Client: Here are the two sequences, beginning with the target, the RQC P-site tRNA stabilizing factor from Bacillota, possibly one domain of it.
Target: MRVDKFLKVSRLIKRRTLAKEICDSGRVEVNGRVAKAGTEVNVGDTLVIRFGQRILTVRIDQIVEQIRKENVLELYTVLQDEKRRSSREDSDEEDEDDLDD
The starting binder is an antibody Fv, with chains VH and VL.
Starting design: VH: DVQLQESGPSLVKPSQTLSLTCSVTGDSISSNEWSWIRKFPGNRLEYMGYVIGDDSTDYNPSLKSRISITRDTSKNQYYLDLNSVTTEDTATYYCANNRERYWGQGTLVTVSA VL: DIVLTQSPATLSVTPGNSVSLSCRASQSVTNSLHWYQQKSHESPRLLIKAASYLMSGIPSRFSGSGSGTDFTLSINSVETEDFGMYFCQQVTLSSITFGGGTKLEIK

Predicted structure:
């Protein structure tokens, strides 16, 4: 499956066009290598996704063409979720993070 | 359905190498994460390590250089080798995949003189 | 390594009552904390992923909560098939570790 499609199906990124843009800007790595939107991913692969001040690392657990929103956590496991903000952060600058809701 | 089955010796002498096989059906081991976990007497679980599709491995640091996890995609099997065993390595050994979603039934290995 | 401390070590309960099992991490694991059940002579079974996601096929009387370092597995109205061992597991880039377990037994 293309990584941009996986990011959309898993709802790690809400829209596929945004997933494509994030991949093509070099903000996604697959198994330690910078990916493009068309990079294929498989179960067991590790994705690193850079959302400005946030770095999310996941392992792919399943690949399906579609899934209900309440079941998307079956598709991956979060290995690391880094946020580089001070305790005095006024607000998050990323409203299009990996969080659809 | 994915099924995993451990096989190997039930008794190993101290200082020898413990060698186990996991036979996998219902999925190809050419991709995915394939793991070994053990359960000691007293119910403590220890994650030992895994192998993935490019033969990359990640091992529990406590097992350091004693552990080797390898695979044979033509047989759809993956293996555990644990060197220089002691009685402290007596445990039930499980193979597992996909973040431990599917587990084998486990095999008891006793390390005894 | 990240140490997971489960409490209590043993929990005796009469069927029909509710229980809560605790898992504490030595440092934050965000929500990457998973719960397994292991009955006698069986392999472990994944109940809850990512602190609160109930796996398909697991009864709704099981629930999970928490984030960071403090996590709880709750069983509402314990049934006789629920007796056994319960383990928490953390999965991070640095390591994968299990808690020491809680034995749930009939009172």
């Amino acid at each position: 499956m293309r990584v941009d499609k996986f990011l959309k199906v898993s709802r790690l990124i809400k829209r596929r066009t945004l997933a494509k843009e994030i991949c093509d800007s070099g903000r996604v790595e697959v198994n330690g290598r910078v990916a493009k939107a068309g990079t294929e991913v498989n179960v067991g692969d590790t994705l690193v996704i850079r959302f400005g001040q946030r770095i999310l690392t996941v392992r792919i657990d399943q690949i399906v063409e579609q899934i209900r929103k309440e079941n998307v956590l079956e598709l991956y496991t979060v290995l690391q979720d880094e946020k580089r903000r001070s305790s005095r952060e006024d607000s998050d600058e990323e409203d299009e993070d990996d969080l659809d809701d | 359905d994915v099924q995993l089955q451990e096989s190997g010796p039930s008794l190993v002498k101290p200082s020898q190498t413990l060698s186990l096989t996991c036979s996998v059906t219902g999925d190809s081991i050419s991709s995915n994460e394939w793991s070994w976990i053990r359960k000691f007497p007293g119910n403590r679980l220890e994650y030992m390590g895994y192998v993935i599709g490019d033969d990359s491995t990640d091992y529990n640091p406590s097992l350091k250089s004693r552990i080797s996890i390898t695979r044979d995609t033509s047989k759809n099997q993956y293996y555990l080798d644990l060197n220089s065993v002691t009685t402290e390595d007596t445990a039930t050994y499980y193979c597992a995949n996909n973040r431990e979603r599917y587990w084998g039934q486990g095999t008891l290995v006793t390390v005894s003189a | 390594d990240i140490v997971l401390t489960q409490s209590p070590a043993t929990l005796s309960v009469t069927p029909g009552n509710s229980v809560s099992l605790s898992c504490r991490a030595s440092q934050s694991v965000t929500n990457s904390l998973h719960w397994y059940q292991q009955k006698s002579h069986e392999s472990p079974r994944l109940l809850i992923k990512a602190a609160s996601y109930l796996m398909s096929g697991i009864p709704s009387r099981f629930s999970g909560s928490g984030s960071g370092t403090d996590f709880t597995l709750s069983i509402n109205s314990v049934e006789t098939e629920d007796f056994g061992m319960y383990f928490c597991q953390q999965v991070t880039l640095s390591s994968i570790t299990f808690g020491g377990g809680t034995k749930l037994e009939i009172k």
Where does it sit?

Consultant: It sits on a surface built from the target's helix residues Glu70 to Leu75, strand residues including Gly44, Arg59 and Tyr76 to Asp81, and loop residues Val43 and Asp61. From VH, Asn32 pairs backbone to backbone with Val43, Glu33 forms a salt bridge with Arg59, and Arg99 hydrogen-bonds to Thr77. From VL, Lys49 forms a salt bridge with Asp61, Tyr53 hydrogen-bonds to Asn71 and Glu74, Ser32 reaches the backbone of Val78, and Leu93 lies against Thr57, Leu79 and Gln80. Numbering runs straight along each chain. Both the structures and the binding outcomes discussed here are computer predictions; nothing has been measured in a laboratory.

Client: The first step pairs VL Thr30→Arg in CDR-L1 with VL Lys49→Thr in the framework. What happens?

Consultant: Computed binding goes down sharply, and the incumbent stays. Lys49 had its salt bridge with Asp61, side-chain hydrogen bonds to the backbone of Leu73 and Tyr76, and packing on Leu73 and Thr77. Thr30 only grazed Asp81. With both mutations, the model finds no clear binding arrangement. A likely factor is that threonine has no charge to offer Asp61, but the two changes can't be separated.

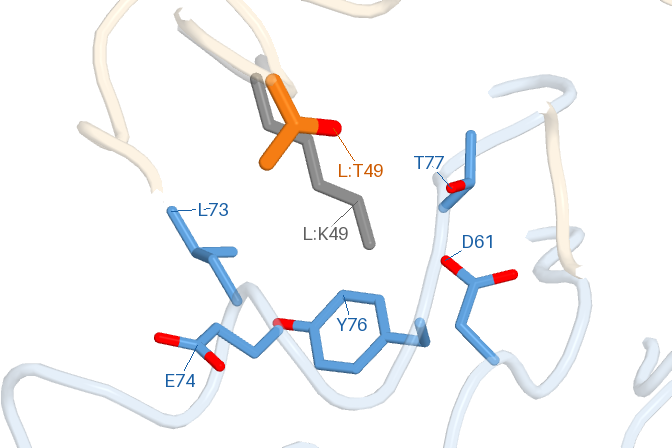
VL Lys49→Thr, laid onto the earlier design's pose, with the old side chain gray, the new one orange and target residues such as Asp61, Leu73 and Thr77 blue. These views use one predicted model apiece and draw its polar contacts as dashes; the text counts only contacts that most of the models share.

Client: Next is VH Arg101→Ser in CDR-H3 + VL Val91→Ser in CDR-L3.

Consultant: This is a far poorer predicted binder than the incumbent, which stays. Val91 rested on Thr77, while Arg101 lightly touched Gln62 and Glu74. Neither serine gets a dependable placement. Serine is smaller than either original, so lost contact surface may contribute; which mutation matters more is unknown.

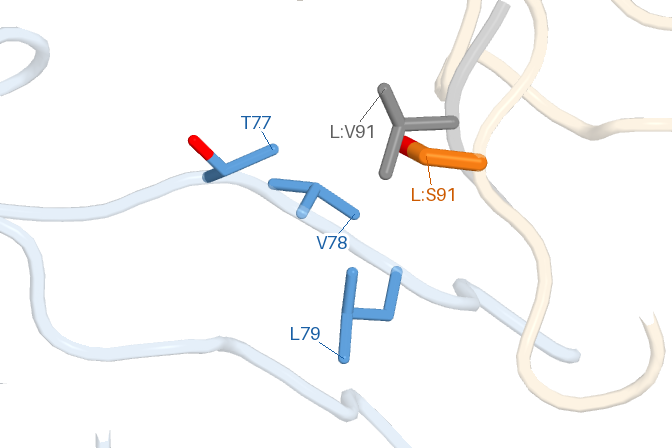
VL Val91→Ser beside target residues Thr77, Val78 and Leu79.

Client: What about VH Glu33→Leu, alone, in CDR-H1?

Consultant: The predicted effect is positive, and Leu33 joins the incumbent. Glu33 both packed against Arg59 and formed a salt bridge with it. Leu33 keeps the packing but gives up the charge pairing, and the backbone hydrogen bond from Asn32 to Val43 disappears too. The contact list alone would not predict a gain. Perhaps a greasy side chain suits this spot better than a charge that must be kept satisfied.

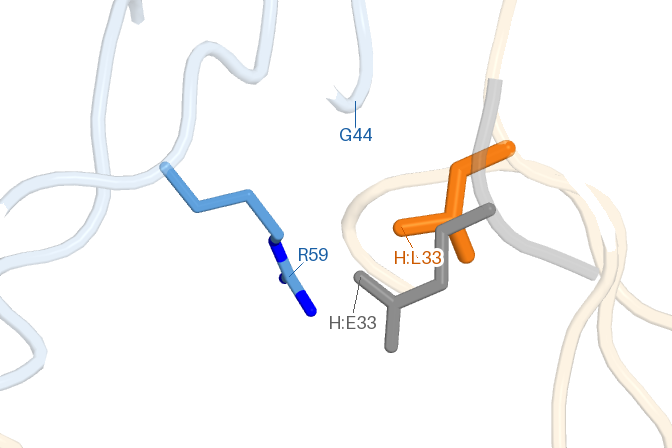
VH Glu33→Leu beside target residues Gly44 and Arg59.

Client: The following step combines VH Tyr50→His in CDR-H2 with VH Arg99→Pro in CDR-H3.

Consultant: Computed binding goes up again, so both mutations are carried forward. Tyr50 had only brushed Arg59, and His50 has no steady contact. At 99, arginine lay against Asp61, whereas proline lies against Arg59. VL Ser56 also loses its hydrogen bond to Glu74. These contacts don't explain the gain, and nothing here tells us which mutation earns it.

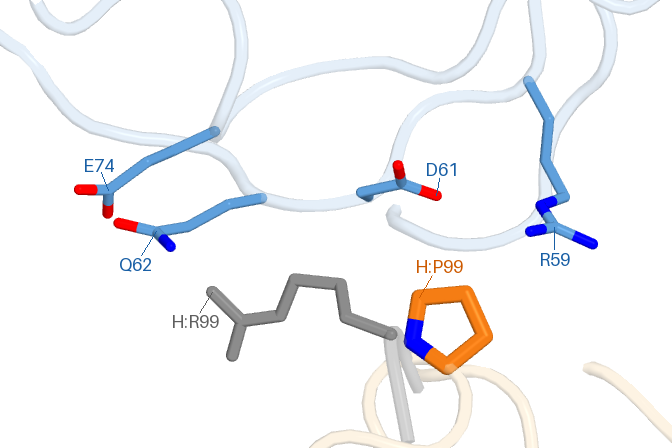
VH Arg99→Pro beside target residues Arg59, Asp61, Gln62 and Glu74.

Client: Now three together: VH Asn32→Gly + VH Leu33→Glu in CDR-H1, and VL Asn31→Phe in CDR-L1.

Consultant: The predicted effect is strongly negative, and the incumbent is unchanged. Before the step, Asn32 packed on Val43, Leu33 packed on Gly44 and Arg59, and VL Asn31 skimmed Val78. Afterwards the model can't place the binder reliably. Returning a charge to position 33 may hurt, in keeping with the earlier gain from leucine, though the other two mutations could share the blame.

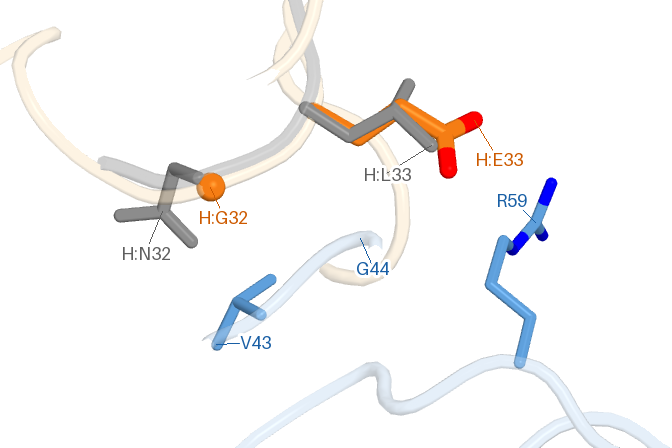
VH Leu33→Glu and VH Asn32→Gly, laid onto the earlier design's pose, beside target residues Val43, Gly44 and Arg59.

Client: Then VH Asn32→Gly comes back, this time with VH Asp54→Ser in CDR-H2 and VL Ser95→Gly in CDR-L3.

Consultant: That trio is a better predicted binder, and all three mutations enter the incumbent. Asn32 had packed on Val43; Gly32, with no side chain, just grazes it. Positions 54 and 95 have no steady target contact before or after. The contacts therefore leave the gain unexplained, and credit can't be divided. The result does suggest that Gly32 alone was not what sank the previous trio.

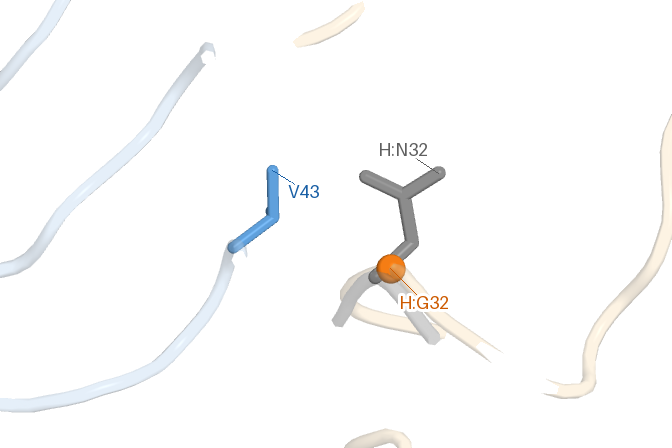
VH Asn32→Gly beside target residue Val43.

Client: What does VL Ser32→Asn do in CDR-L1?

Consultant: It lowers computed binding, and serine stays. Ser32 uses its side chain to hydrogen-bond to the backbone of Val78. Asn32 keeps that bond and adds packing on Val78, so the listed contacts look no weaker. Asparagine is larger, and one possibility is that this spot has little room for the extra bulk.

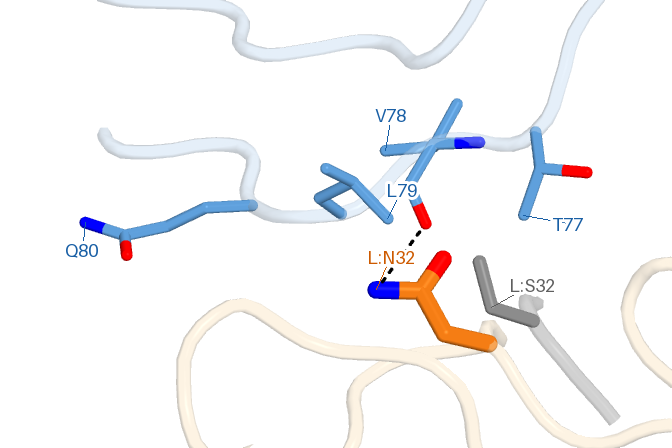
VL Ser32→Asn beside target residues Thr77, Val78, Leu79 and Gln80.

Client: And VH Leu33→Ile + VL Ser32→Ile + VL Lys49→Asn?

Consultant: Far poorer, by prediction, than the incumbent, which holds its place. Leu33 was packed on Arg59, Ser32 was bonded to the backbone of Val78, and Lys49 was holding Asp61 while reaching the backbone of Leu73 and Glu74. The model offers no trustworthy arrangement for the triple mutant. Asparagine is neutral and can't replace lysine's salt bridge, which may be part of the problem, but the three effects are tangled.

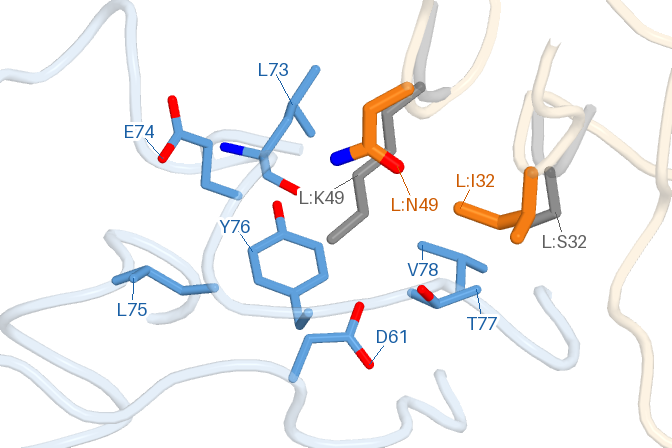
VL Lys49→Asn and VL Ser32→Ile, laid onto the earlier design's pose, beside target residues including Asp61, Leu73 and Val78.

Client: Next, VH Leu33→Ala, VH Ile52→Thr in CDR-H2 and VL Ala50→Val in CDR-L2.

Consultant: Computed binding falls heavily, and none of the three is kept. Leu33 packed on Arg59; the smaller Ala33 packs on Val43 instead. Thr52 still packs on Gly44, as Ile52 did, and Val50 packs on Leu73, where Ala50 made only slight contact. Alanine's shorter reach, and the lost contact with Arg59, may be the costly part, though the step doesn't isolate it.

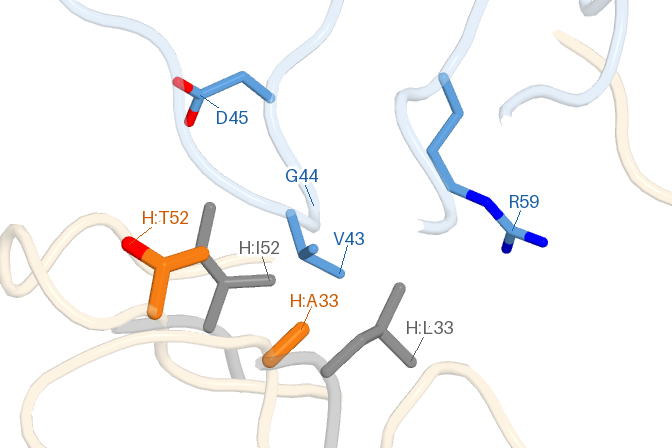
VH Leu33→Ala and VH Ile52→Thr beside target residues Val43, Gly44, Asp45 and Arg59.

Client: What of VH Ile52→Ser + VL Lys49→Met + VL Leu93→Gln?

Consultant: The predicted effect is negative, and large; the incumbent remains. Ile52 packed on Gly44. Lys49 had its salt bridge with Asp61 and its links to Leu73 and Glu74. Leu93, in CDR-L3, packed on Thr57, Leu79 and Gln80 and paired with Leu79 backbone to backbone. No reliable arrangement survives the three mutations. Methionine is long but uncharged, so the loss of the pairing with Asp61 is again a plausible contributor, not a proven one.

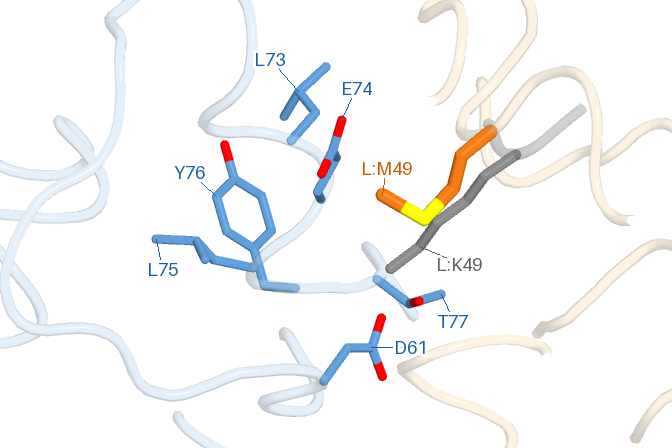
VL Lys49→Met beside target residues including Asp61, Leu73, Glu74 and Thr77.

Client: Consider VH Gly32→Arg by itself.

Consultant: It is a much poorer predicted binder, and Gly32 stays. Glycine grazed Val43; arginine grazes Val43 and Gln62 without a firm contact to either. A long, charged side chain with no opposite charge among its contacts may simply be a burden here. Because this mutation stands alone, the drop belongs to it.

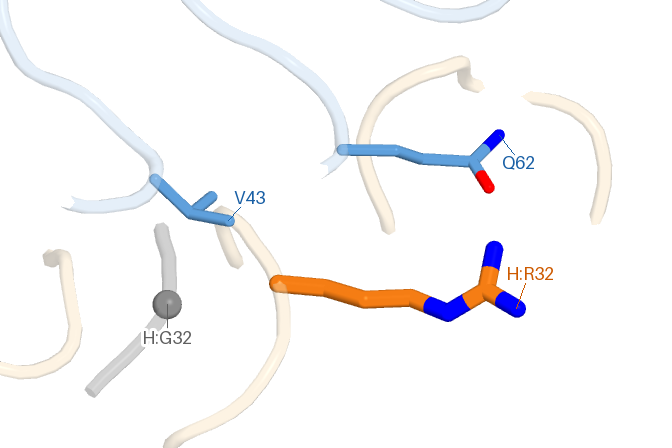
VH Gly32→Arg beside target residues Val43 and Gln62.

Client: The next step is VH Pro99→His + VL Ser32→Met + VL Tyr53→Ser, the last in CDR-L2.

Consultant: Computed binding goes down, so the incumbent stands. There are gains on paper: His99 packs on and hydrogen-bonds to Thr77, where Pro99 packed on Asp61, and Met32 spreads over Val78, Leu79, Gln80 and Asp81. But Met32 gives up serine's bond to the Val78 backbone, and Ser53 retains only the packing on Leu73, losing Tyr53's hydrogen bonds to Asn71 and Glu74. The smaller serine at 53 could account for some of the loss; the step can't say how much.

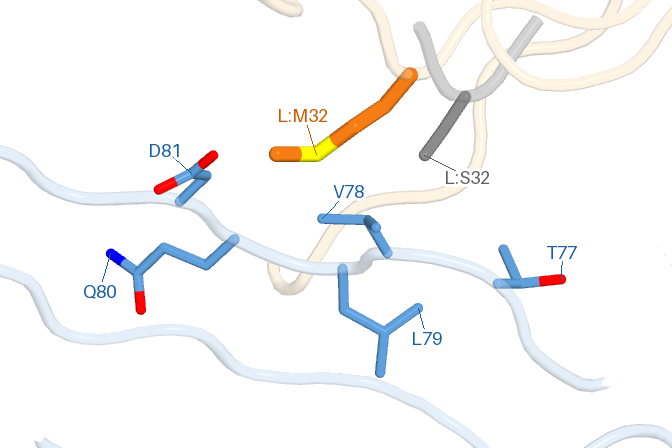
VL Ser32→Met beside target residues Thr77, Val78, Leu79, Gln80 and Asp81.

Client: And VL Ser32→Asp, alone?

Consultant: Aspartate makes a poorer predicted binder, and it is not adopted. The hydrogen bond to the Val78 backbone goes, leaving packing on Val78. Elsewhere VH Leu33 gains packing on Gly44, VL Lys49 gains packing on Thr77, and the backbone of VL Ser56 bonds to Glu74, yet these don't rescue the score. A negative charge with no partner of opposite charge in its contacts is a reasonable suspect.

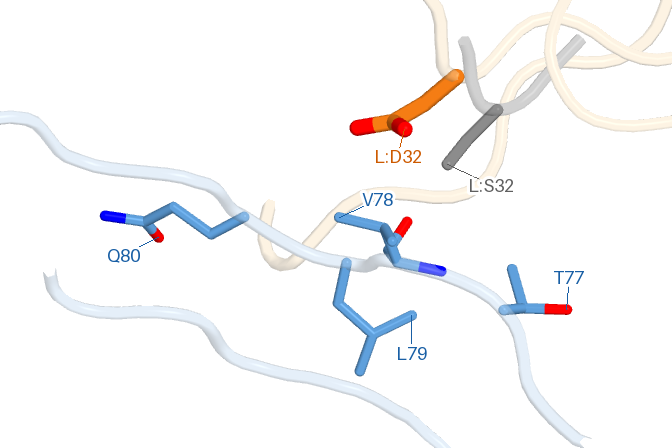
VL Ser32→Asp beside target residues Thr77, Val78, Leu79 and Gln80.

Client: Same position, VL Ser32→Ala?

Consultant: Computed binding is essentially unchanged, so the incumbent keeps its serine. Ala32 can't make the side-chain bond to the Val78 backbone and only skims Thr77 and Val78. Meanwhile VL Thr30 picks up a side-chain bond to that same backbone and packs on Val78 and Gln80. That new contact may make up for the lost one.

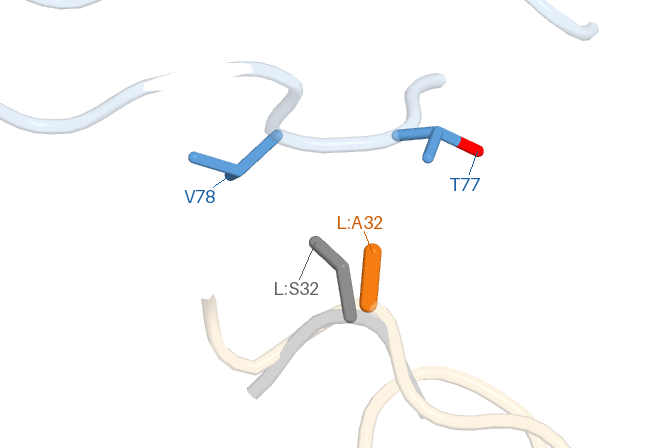
VL Ser32→Ala beside target residues Thr77 and Val78.

Client: How about VH Pro99→Glu + VL Ile96→Tyr in CDR-L3?

Consultant: The pair is predicted to bind less well than the incumbent, and neither is kept. Glu99 still packs on Asp61, as proline did, but now sets a negative charge near another. Tyr96 gains a hydrogen bond to Arg59, which Ile96 barely met. Repulsion between Glu99 and Asp61 may outweigh that gain, although the mutations were not tested apart.

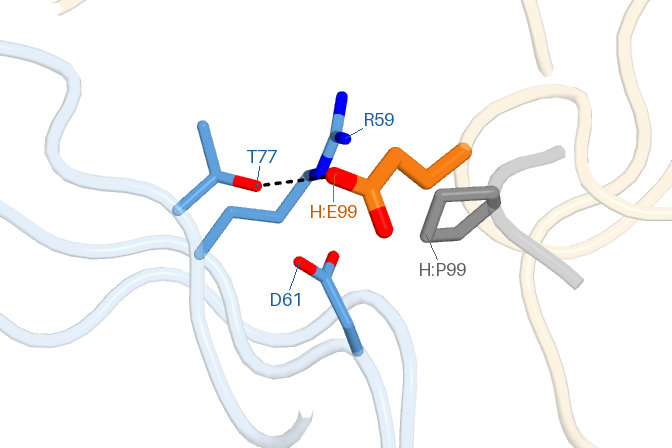
VH Pro99→Glu beside target residues Arg59, Asp61 and Thr77.

Client: So which design comes out on top?

Consultant: The incumbent with VH Asn32→Gly, Glu33→Leu, Tyr50→His, Asp54→Ser and Arg99→Pro, plus VL Ser95→Gly. It is a far better predicted binder than the starting design.
Final design: VH: DVQLQESGPSLVKPSQTLSLTCSVTGDSISSGLWSWIRKFPGNRLEYMGHVIGSDSTDYNPSLKSRISITRDTSKNQYYLDLNSVTTEDTATYYCANNPERYWGQGTLVTVSA VL: DIVLTQSPATLSVTPGNSVSLSCRASQSVTNSLHWYQQKSHESPRLLIKAASYLMSGIPSRFSGSGSGTDFTLSINSVETEDFGMYFCQQVTLSGITFGGGTKLEIK

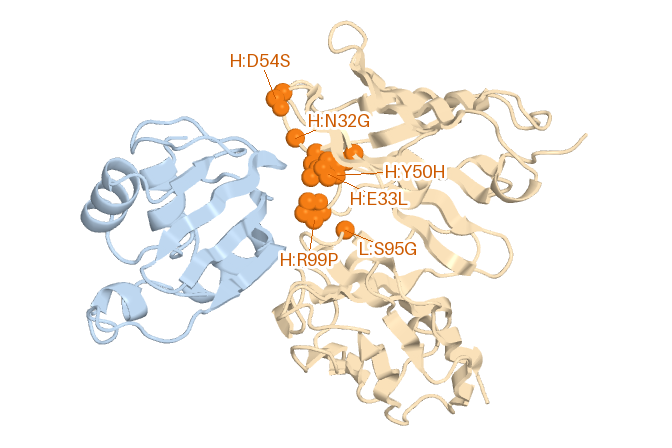
The whole final complex, with the target pale blue, the binder pale orange and the side chains that differ from the start as orange spheres.

Client: What does this target want from a binder?

Consultant: The predictions favor a positive charge at VL 49, facing Asp61: threonine, asparagine and methionine all accompany large losses, though always alongside other mutations. At VL 32 they favor something small. Serine and alanine score alike, while asparagine and aspartate are each worse alone, so extra contacts there are no guarantee of a gain.

At VH 33, leucine against Arg59 beats glutamate in a direct comparison; isoleucine and alanine appear only in losing combinations. VH 32 accepts glycine, but arginine should be avoided. Proline at VH 99 arrived in a winning pair, and glutamate beside Asp61 looks unwise, with less certainty.

It also seems prudent to keep VL Tyr53, whose ring and hydroxyl suit packing and hydrogen bonding near Asn71 and Glu74, and the hydrophobic residues VL Val91, VL Leu93 and VH Ile52. Polar replacements at these positions appear only in poorer combinations, so their individual importance remains open.